The target is archaeal transcription factor E: MVDLNDPVIKGYFINLVGEEGFKVVEKMPEGEVTDEKIAEVTGVLLNIVRRTLFILYENRLAVYRRVRDTDSGWLTYLWRLDLGNL

The starting binder is a nanobody, numbered sequentially along its chain: QVQLVESGGGSVQAGGSLRLSCAASGSINDDYDLGWFRQAPGKEREGVAALVLWPRDTYYANSVKGRFTVSLDNAKNTVYLQMNSLKPEDTALYYCAARVSVQDSSGRVISFDYWGQGTQVTVSA

Here is the predicted structure of the unmutated complex.
Amino acid sequence: MVDLNDPVIKGYFINLVGEEGFKVVEKMPEGEVTDEKIAEVTGVLLNIVRRTLFILYENRLAVYRRVRDTDSGWLTYLWRLDLGNL
Amino acid sequence: QVQLVESGGGSVQAGGSLRLSCAASGSINDDYDLGWFRQAPGKEREGVAALVLWPRDTYYANSVKGRFTVSLDNAKNTVYLQMNSLKPEDTALYYCAARVSVQDSSGRVISFDYWGQGTQVTVSA
């Protein structure tokens, strides 16, 4: 649906999240995924992944849901892109 | 390394209040999630409340929502759990916990959990 190879779309994202942040948008796994997994798959540093996700979330381009990890008792945050109204 | 020391536990009648404190050695930063857990006799340990520093979220178990409040004082490196309207079923050993995540050189993320020794809360009918 959204074409990330379109120069206008690419320019928008690079201005919004930077070159490294655009790697997150471009290479993020399909489905719902943790920030840690995104960092592992994309090769982008975790703090940059987190900054990128927060910016995307503030702009309604990403969403998350909370899941309780029954083994640790801590919450896990599952992220996905939400690019439908771009 | 993080060391966590709880205080503020004690005995109280139902309907009362207590404030638990958890002093942390070292700096608390964006890499730490902070939480309160409890374990009653004969039961498994359960998560009670958490401050998730990223994405800056606060969690409460349904059994304590509206009665308990977790907060952080960065200047004192201290996490608090304010417990109001206490019930006998809140009787448990309460633990402060921290989770830190680091990324190794291969890009793999590793998590470490740190636990305090616990402080007892006893609520009498």
């Amino acid at each position: 649906m959204v074409d990330l190879n379109d120069p206008v779309i690419k320019g928008y994202f690079i201005n919004l999240v930077g070159e490294e942040g655009f790697k997150v948008v471009e290479k993020m796994p399909e489905g719902e995924v943790t920030d840690e997994k995104i960092a592992e798959v994309t090769g982008v540093l975790l703090n940059i992944v987190r900054r990128t996700l927060f910016i995307l979330y503030e702009n309604r381009l990403a969403v998350y849901r909370r899941v309780r990890d029954t083994d640790s008792g801590w919450l896990t945050y599952l992220w996905r892109l939400d690019l439908g109204n771009l | 390394q993080v060391q966590l020391v709880e205080s503020g536990g004690g005995s109280v009648q139902a309907g009362g209040s207590l404030r638990l404190s958890c002093a942390a050695s070292g700096s608390i930063n964006d890499d730490y999630d902070l939480g309160w857990f409890r374990q009653a006799p004969g039961k498994e340990r359960e998560g009670v409340a958490a401050l998730v520093l990223w994405p800056r979220d606060t969690y409460y178990a349904n059994s304590v929502k509206g009665r308990f409040t977790v907060s952080l004082d960065n200047a004192k490196n201290t996490v608090y759990l304010q417990m109001n309207s206490l019930k006998p079923e809140d009787t448990a050993l309460y633990y402060c916990a921290a989770r830190v995540s680091v990324q190794d050189s291969s890009g793999r993320v590793i998590s470490f959990d740190y636990w305090g020794q616990g402080t007892q809360v006893t609520v009498s009918a």

The structures and binding effects described here, however plausible, are computed rather than measured.

## Mutant 1: D30A, R108F

The binder's D30, in CDR1, grazes target R50, and its R108, in CDR3, grazes target E40. In the prediction, the pair appears inconsequential for binding, so the starting design remains the parent sequence. A30 makes no lasting contact, while F108 rests against target E40. Neither original side chain seems to contribute much.

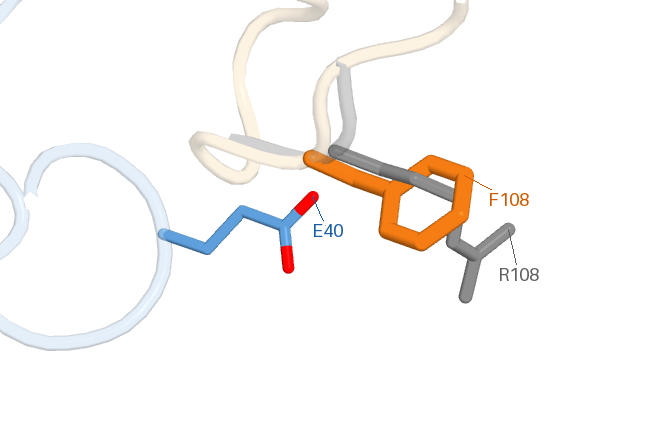
R108F beside target E40, with the old side chain in gray, the new one in orange and the target in blue. Throughout, dashed lines are the polar contacts of just the one model drawn; the discussion ignores those that don't recur across predictions.

## Mutant 2: L34Y, V109I, D113K

Binder L34 (CDR1) and D113 (CDR3) lie at the fringe of target W74, and V109 (CDR3) leans on target E36. The variant is predicted to bind worse and is dropped. It has no reliably modelled placement, so contacts cannot tell us whether the added bulk or the charge reversal is responsible.

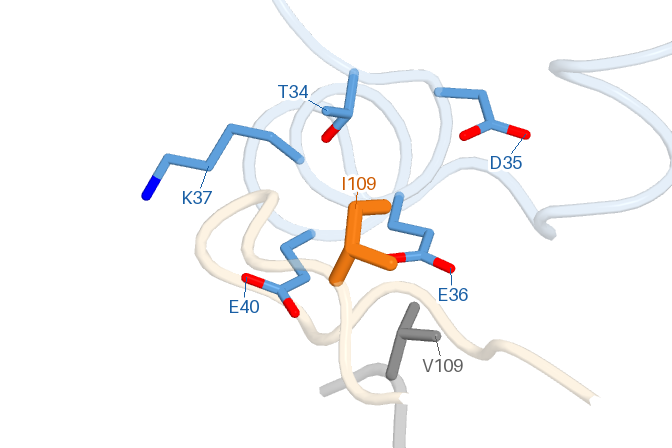
V109I near target D35, E36 and E40, with the variant laid onto the earlier design's pose.

## Mutant 3: V52D, R108D

Binder V52, in CDR2, sits against target Y77, while R108 skims target E40. After these mutations, the binder is expected to hold on more loosely than the parent sequence, which stays unchanged. Its position on the target is uncertain. Plausibly, a charge is costly to bury against the tyrosine ring, or D108 repels target E40.

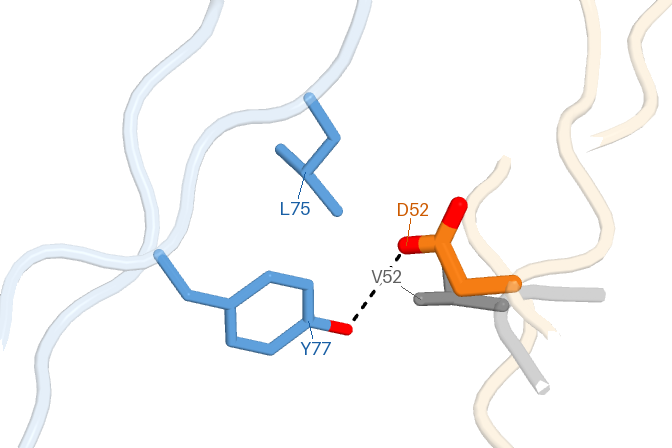
V52D with target L75 and Y77.

## Mutant 4: R99K, S101T, V109I

In the binder's CDR3, R99 lies against target W74, S101 hydrogen-bonds to target E36, and V109 rests on that same glutamate. The combination appears beneficial to predicted binding and becomes the parent sequence.

K99 keeps the tryptophan contact, T101 gives up the hydrogen bond, and I109 reaches target L46 as well as E36. Binder Q103 also gains contact with target L45. Broader nonpolar contact may outweigh the lost bond, though no single mutation can be credited.

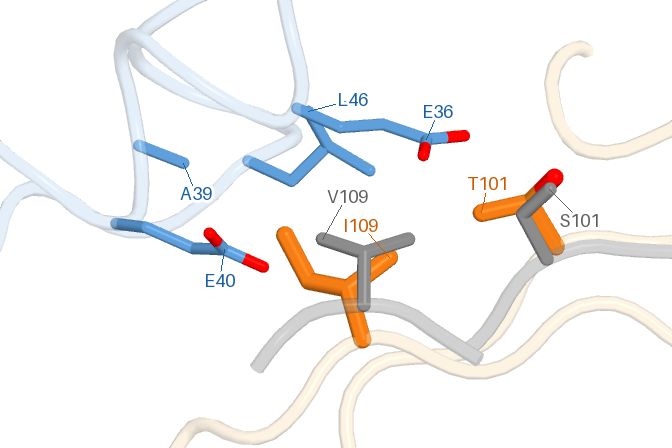
V109I and S101T with target E36, A39, E40 and L46.

## Mutant 5: D33P, Y59H, A97R

Binder D33 (CDR1) and A97 (CDR3) both touch target W74, while Y59 (CDR2) lies across target R66, R68 and L75. This variant is predicted to bind far worse and is discarded. No dependable complex emerges. Proline could distort the loop, histidine offers less surface than tyrosine, and arginine could crowd the tryptophan, but these effects cannot be separated.

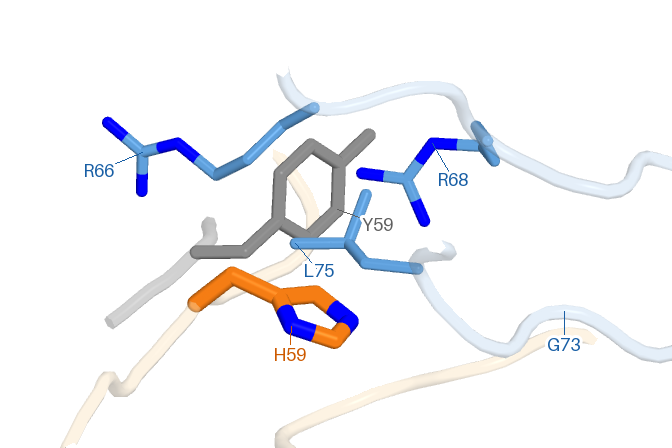
Y59H with target R66, R68, G73 and L75.

## Mutant 6: Q103F

Binder Q103, in CDR3, rests on target L45 and hydrogen-bonds to the backbone of target L46. After Q103F, the modelled hold is far looser than that of the parent sequence, so glutamine stays. The mutant cannot be placed with confidence. Phenylalanine's side chain cannot make that hydrogen bond, which suggests that the slender, polar glutamine is an important anchor.

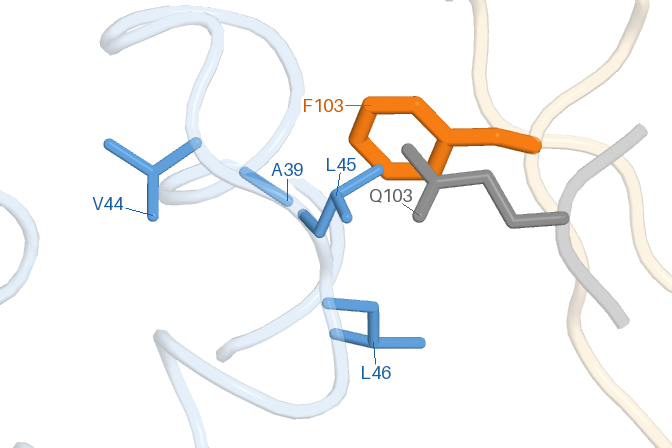
Q103F with target A39, V44, L45 and L46.

## Mutant 7: D31E, V52T

Binder D31, in CDR1, forms a salt bridge with target R50, and V52 contacts target Y77. The pair appears beneficial to computed binding, and both mutations are carried forward.

T52 keeps the contact with target Y77 and adds a hydrogen bond to it. E31 has no stable partner, binder D30 loses a backbone hydrogen bond to target R50, and binder W54 loses touch with target D35 and L53. Threonine, shaped like valine but bearing a hydroxyl, may compensate for these losses, although it is not tested alone.

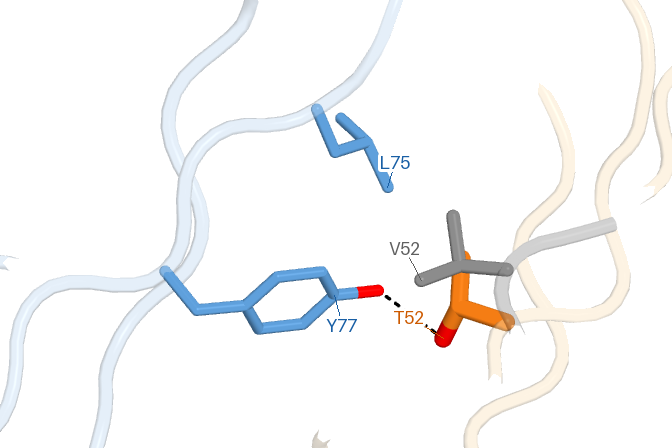
V52T with target L75 and Y77.

## Mutant 8: L34F, D57L

Binder L34 brushes target W74. In CDR2, D57 forms a salt bridge with target R66 and both touches and hydrogen-bonds to target Y77. The variant is expected to bind far worse and is set aside.

F34 remains peripheral. L57 lies against target Y64 and Y77 but makes neither polar bond, and the hydrogen bond from binder T52 disappears too. Losing this polar network probably costs more than the new contacts of binder W54 and P55 with target F54 return, though L34F may share the blame.

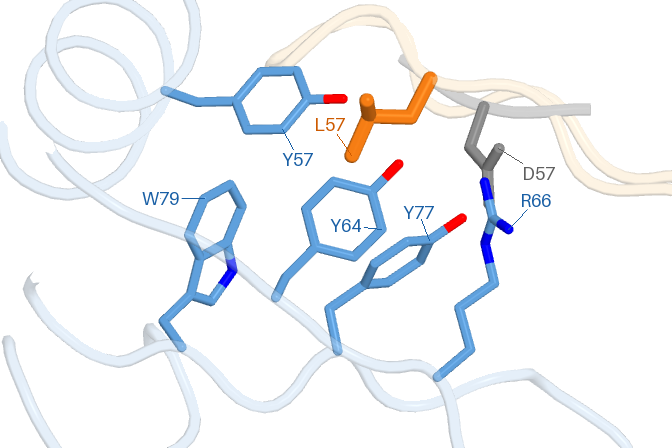
D57L with target Y64, R66, Y77 and W79.

## Mutant 9: D113L

Binder D113 makes only glancing contact with target W74. After D113L, the binder is predicted to hold on far more loosely than the parent sequence, so aspartate is retained. Yet L113 now packs against the tryptophan, binder D57 gains packing with target R66, and binder T101 hydrogen-bonds to target E36. These contacts do not explain the loss. The aspartate may instead support the shape of CDR3.

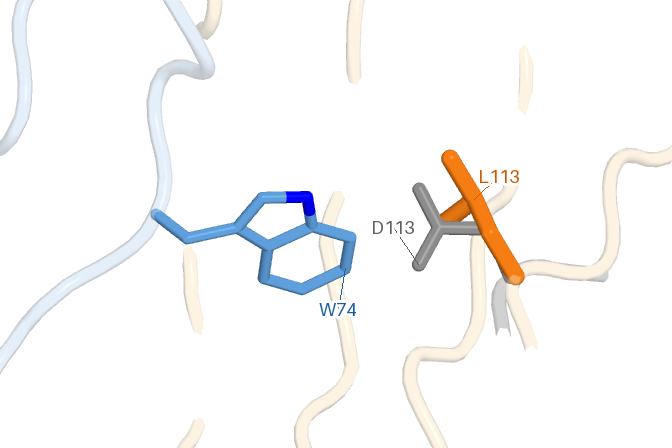
D113L beside target W74, with the old binder laid onto the new pose.

## Mutant 10: L34I

Binder L34 scarcely reaches target W74. L34I appears inconsequential for predicted binding, and the parent sequence keeps leucine. Isoleucine is just as marginal to the interface, so exchanging nonpolar side chains of equal size probably changes little here.

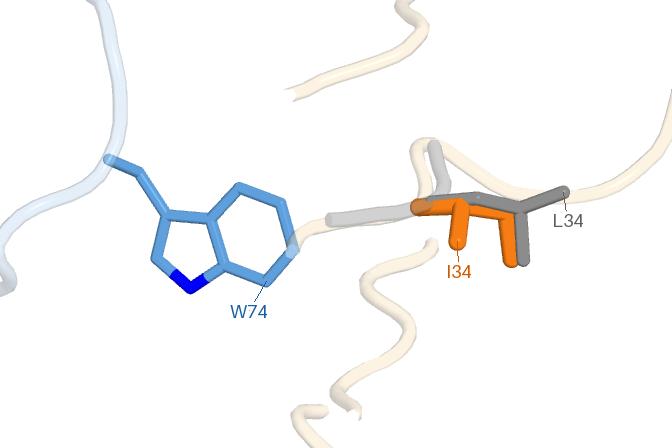
L34I beside target W74.

## Mutant 11: D57M, T101E, D113I

Binder D57 bonds to target R66 and Y77, T101 lightly touches target E36, L46 and R50, and D113 grazes target W74. The variant is computed to bind far worse and is not kept. There is no trustworthy structure to inspect, but methionine cannot form the salt bridge, and E101 may repel target E36. D113I also resembles the unfavorable D113L.

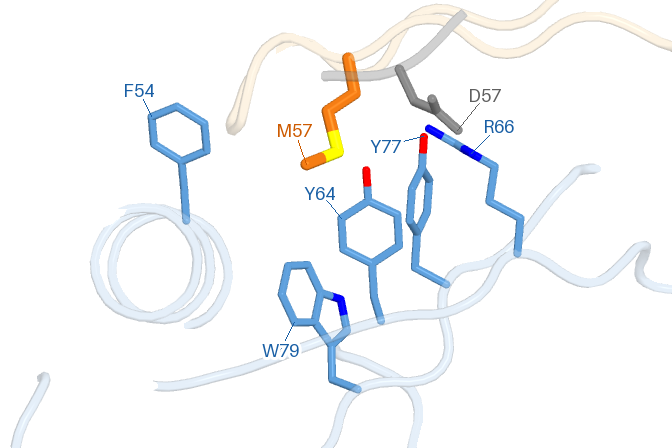
D57M with target Y64, R66 and Y77.

## Mutant 12: L34M, G35R, I109L

Binder L34 and G35, in CDR1, lie just within reach of target W74, while I109 contacts target E36 and L46. After these mutations, the predicted grip is far looser, and the parent sequence stands.

M34 stays marginal. R35 lies on target W74 and hydrogen-bonds to the backbone of target G73, which loses its contact with binder F37. L109 trades target L46 for E40, although binder T101 gains contacts with target E36 and L46. Arginine may disturb the fit around the tryptophan, or leucine may suit its site less well than isoleucine.

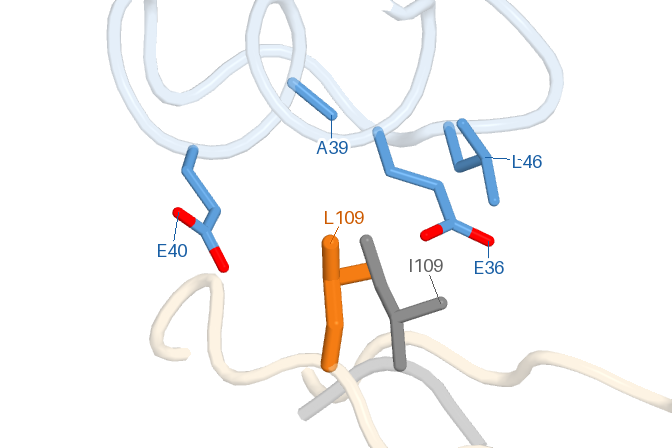
I109L with target E36, A39, E40 and L46.

## Mutant 13: G35F, R56D, A98Y

Binder G35 and A98 (CDR3) skim target W74, and R56 (CDR2) skims target Y64. In the model, the set appears highly detrimental to binding and is rejected.

F35 meets target W74 and L75, Y98 remains peripheral, and D56 has no steady partner. The tryptophan gains contact with binder W115 but loses binder D33. Added bulk may be rearranging an already snug site, and the charge reversal could also contribute.

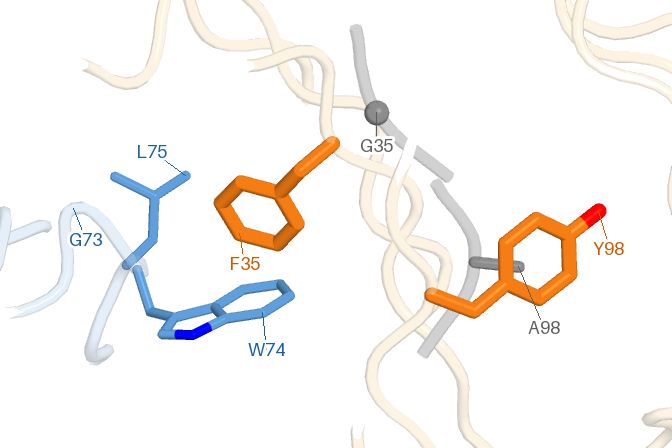
G35F and A98Y with target G73, W74 and L75.

## Mutant 14: P55L

Binder P55, in CDR2, sits against the aromatic cluster of target Y64, Y77 and W79. The P55L variant is predicted to bind far better and becomes the parent sequence.

L55 touches the same rings, and its neighbors gain contacts: binder W54 with target L53 and W79, and binder R56 with target F54. Leucine probably fills this hydrophobic patch more fully, and removing proline's backbone constraint may let the loop settle closer.

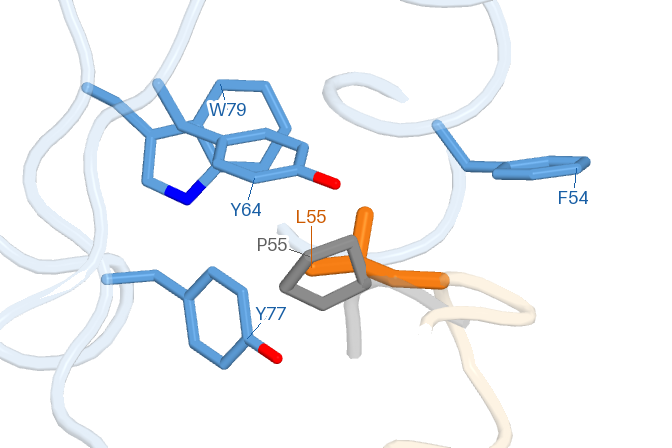
P55L with target F54, Y64, Y77 and W79.

## Mutant 15: L55T, A97L, A98N

Binder L55 contacts target Y64, Y77 and W79, while A97 rests on target W74 and A98 grazes it. After these mutations, the binder is expected to hold on far more loosely, so none is kept.

T55 retains only target Y77, and binder D57 loses a hydrogen bond to target Y64. L97 still touches the tryptophan, whereas N98 has no lasting contact. Threonine is probably too small and polar for the aromatic cluster, though the CDR3 mutations may also matter.

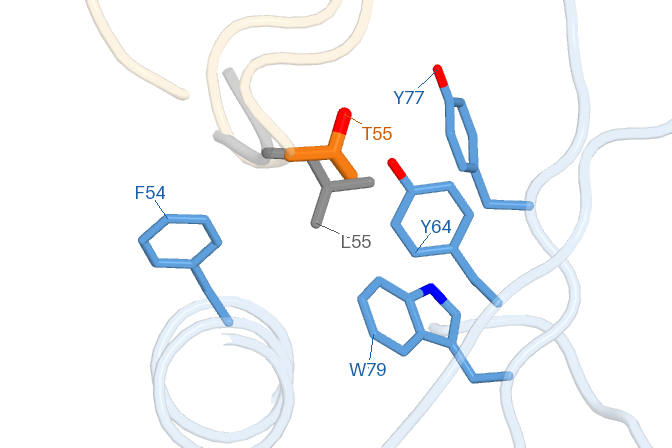
L55T with target F54, Y64, Y77 and W79.

## Mutant 16: T52D, R56W, S111K

Binder T52 touches and hydrogen-bonds to target Y77, R56 leans on target F54, and S111 (CDR3) brushes target E36. Together the mutations appear strongly detrimental to predicted binding, leaving the parent sequence unchanged.

D52 still touches the tyrosine but loses the hydrogen bond, and binder D57 no longer packs against that ring. W56 finds no stable contact. K111 gains a salt bridge with target E36, apparently too little to offset the disruption in CDR2.

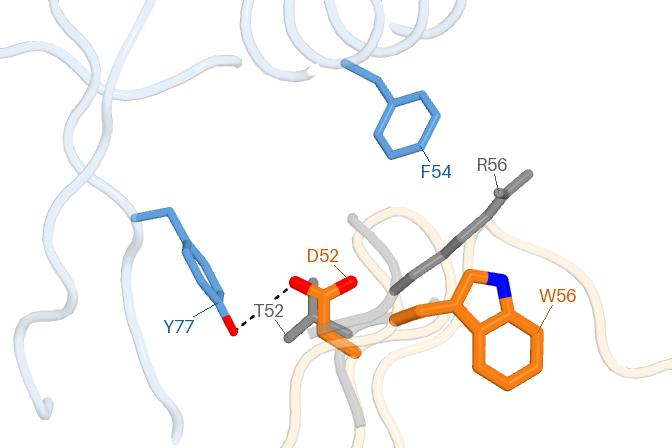
T52D and R56W with target F54 and Y77.

## Mutant 17: L55Y, K99Y

Binder L55 occupies the target's aromatic cluster, and K99 lies along target W74. The variant is predicted to bind far worse and is not adopted.

Y99 keeps the tryptophan contact. Y55 hydrogen-bonds to target D35 and W79 and reaches target R50, but leaves target Y64. Binder W54 meanwhile loses target L53 and W79. The larger ring at position 55 may displace its neighbor, although K99Y cannot be ruled out as a cause.

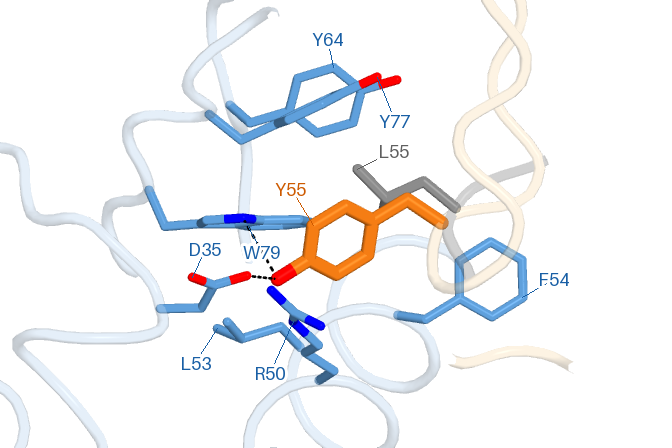
L55Y with target D35, R50, Y64, Y77 and W79.

## The resulting design

The best design is mutant 14, which carries D31E, V52T, P55L, R99K, S101T and V109I and is predicted to bind far better than the starting nanobody.

Its sequence is: QVQLVESGGGSVQAGGSLRLSCAASGSINDEYDLGWFRQAPGKEREGVAALTLWLRDTYYANSVKGRFTVSLDNAKNTVYLQMNSLKPEDTALYYCAAKVTVQDSSGRIISFDYWGQGTQVTVSA

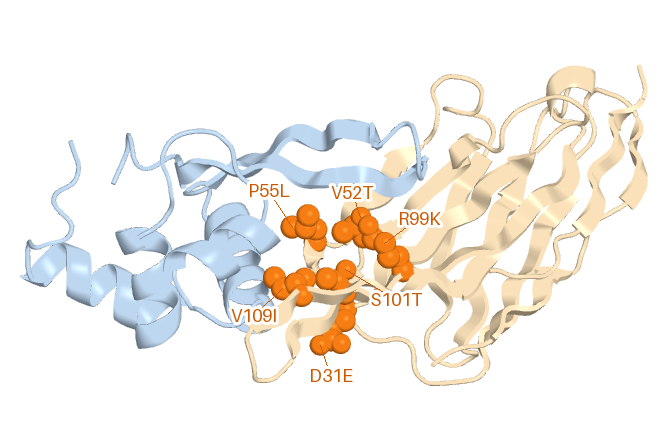
The whole final complex, with the target in pale blue, the binder in pale orange and the side chains that differ from the start as orange spheres.

In the binder's CDR2, the predictions favor hydrophobic packing beside a polar network. Leucine at 55 fits target Y64, Y77 and W79, next to a tryptophan at 54 that covers target D35, R50, L53 and W79. A small hydroxyl-bearing threonine at 52 bonds to target Y77, aspartate at 57 links target R66, Y64 and Y77, and tyrosine at 59 lies on target R66 and L75.

Around target W74, the models favor keeping binder D33, A97, K99 and the framework residue F37. Elsewhere in CDR3, they favor glutamine at 103 for the backbone of target L46, isoleucine at 109 against target E36 and L46, and aspartate at 113 despite its slight contact.

The clearest mutations to avoid are Q103F and D113L. Combined mutations also argue, less directly, against aspartate at 52, nonpolar residues at 57, threonine or tyrosine at 55, and extra bulk around target W74. A new contact seldom improves predicted binding when it comes at the expense of these anchors.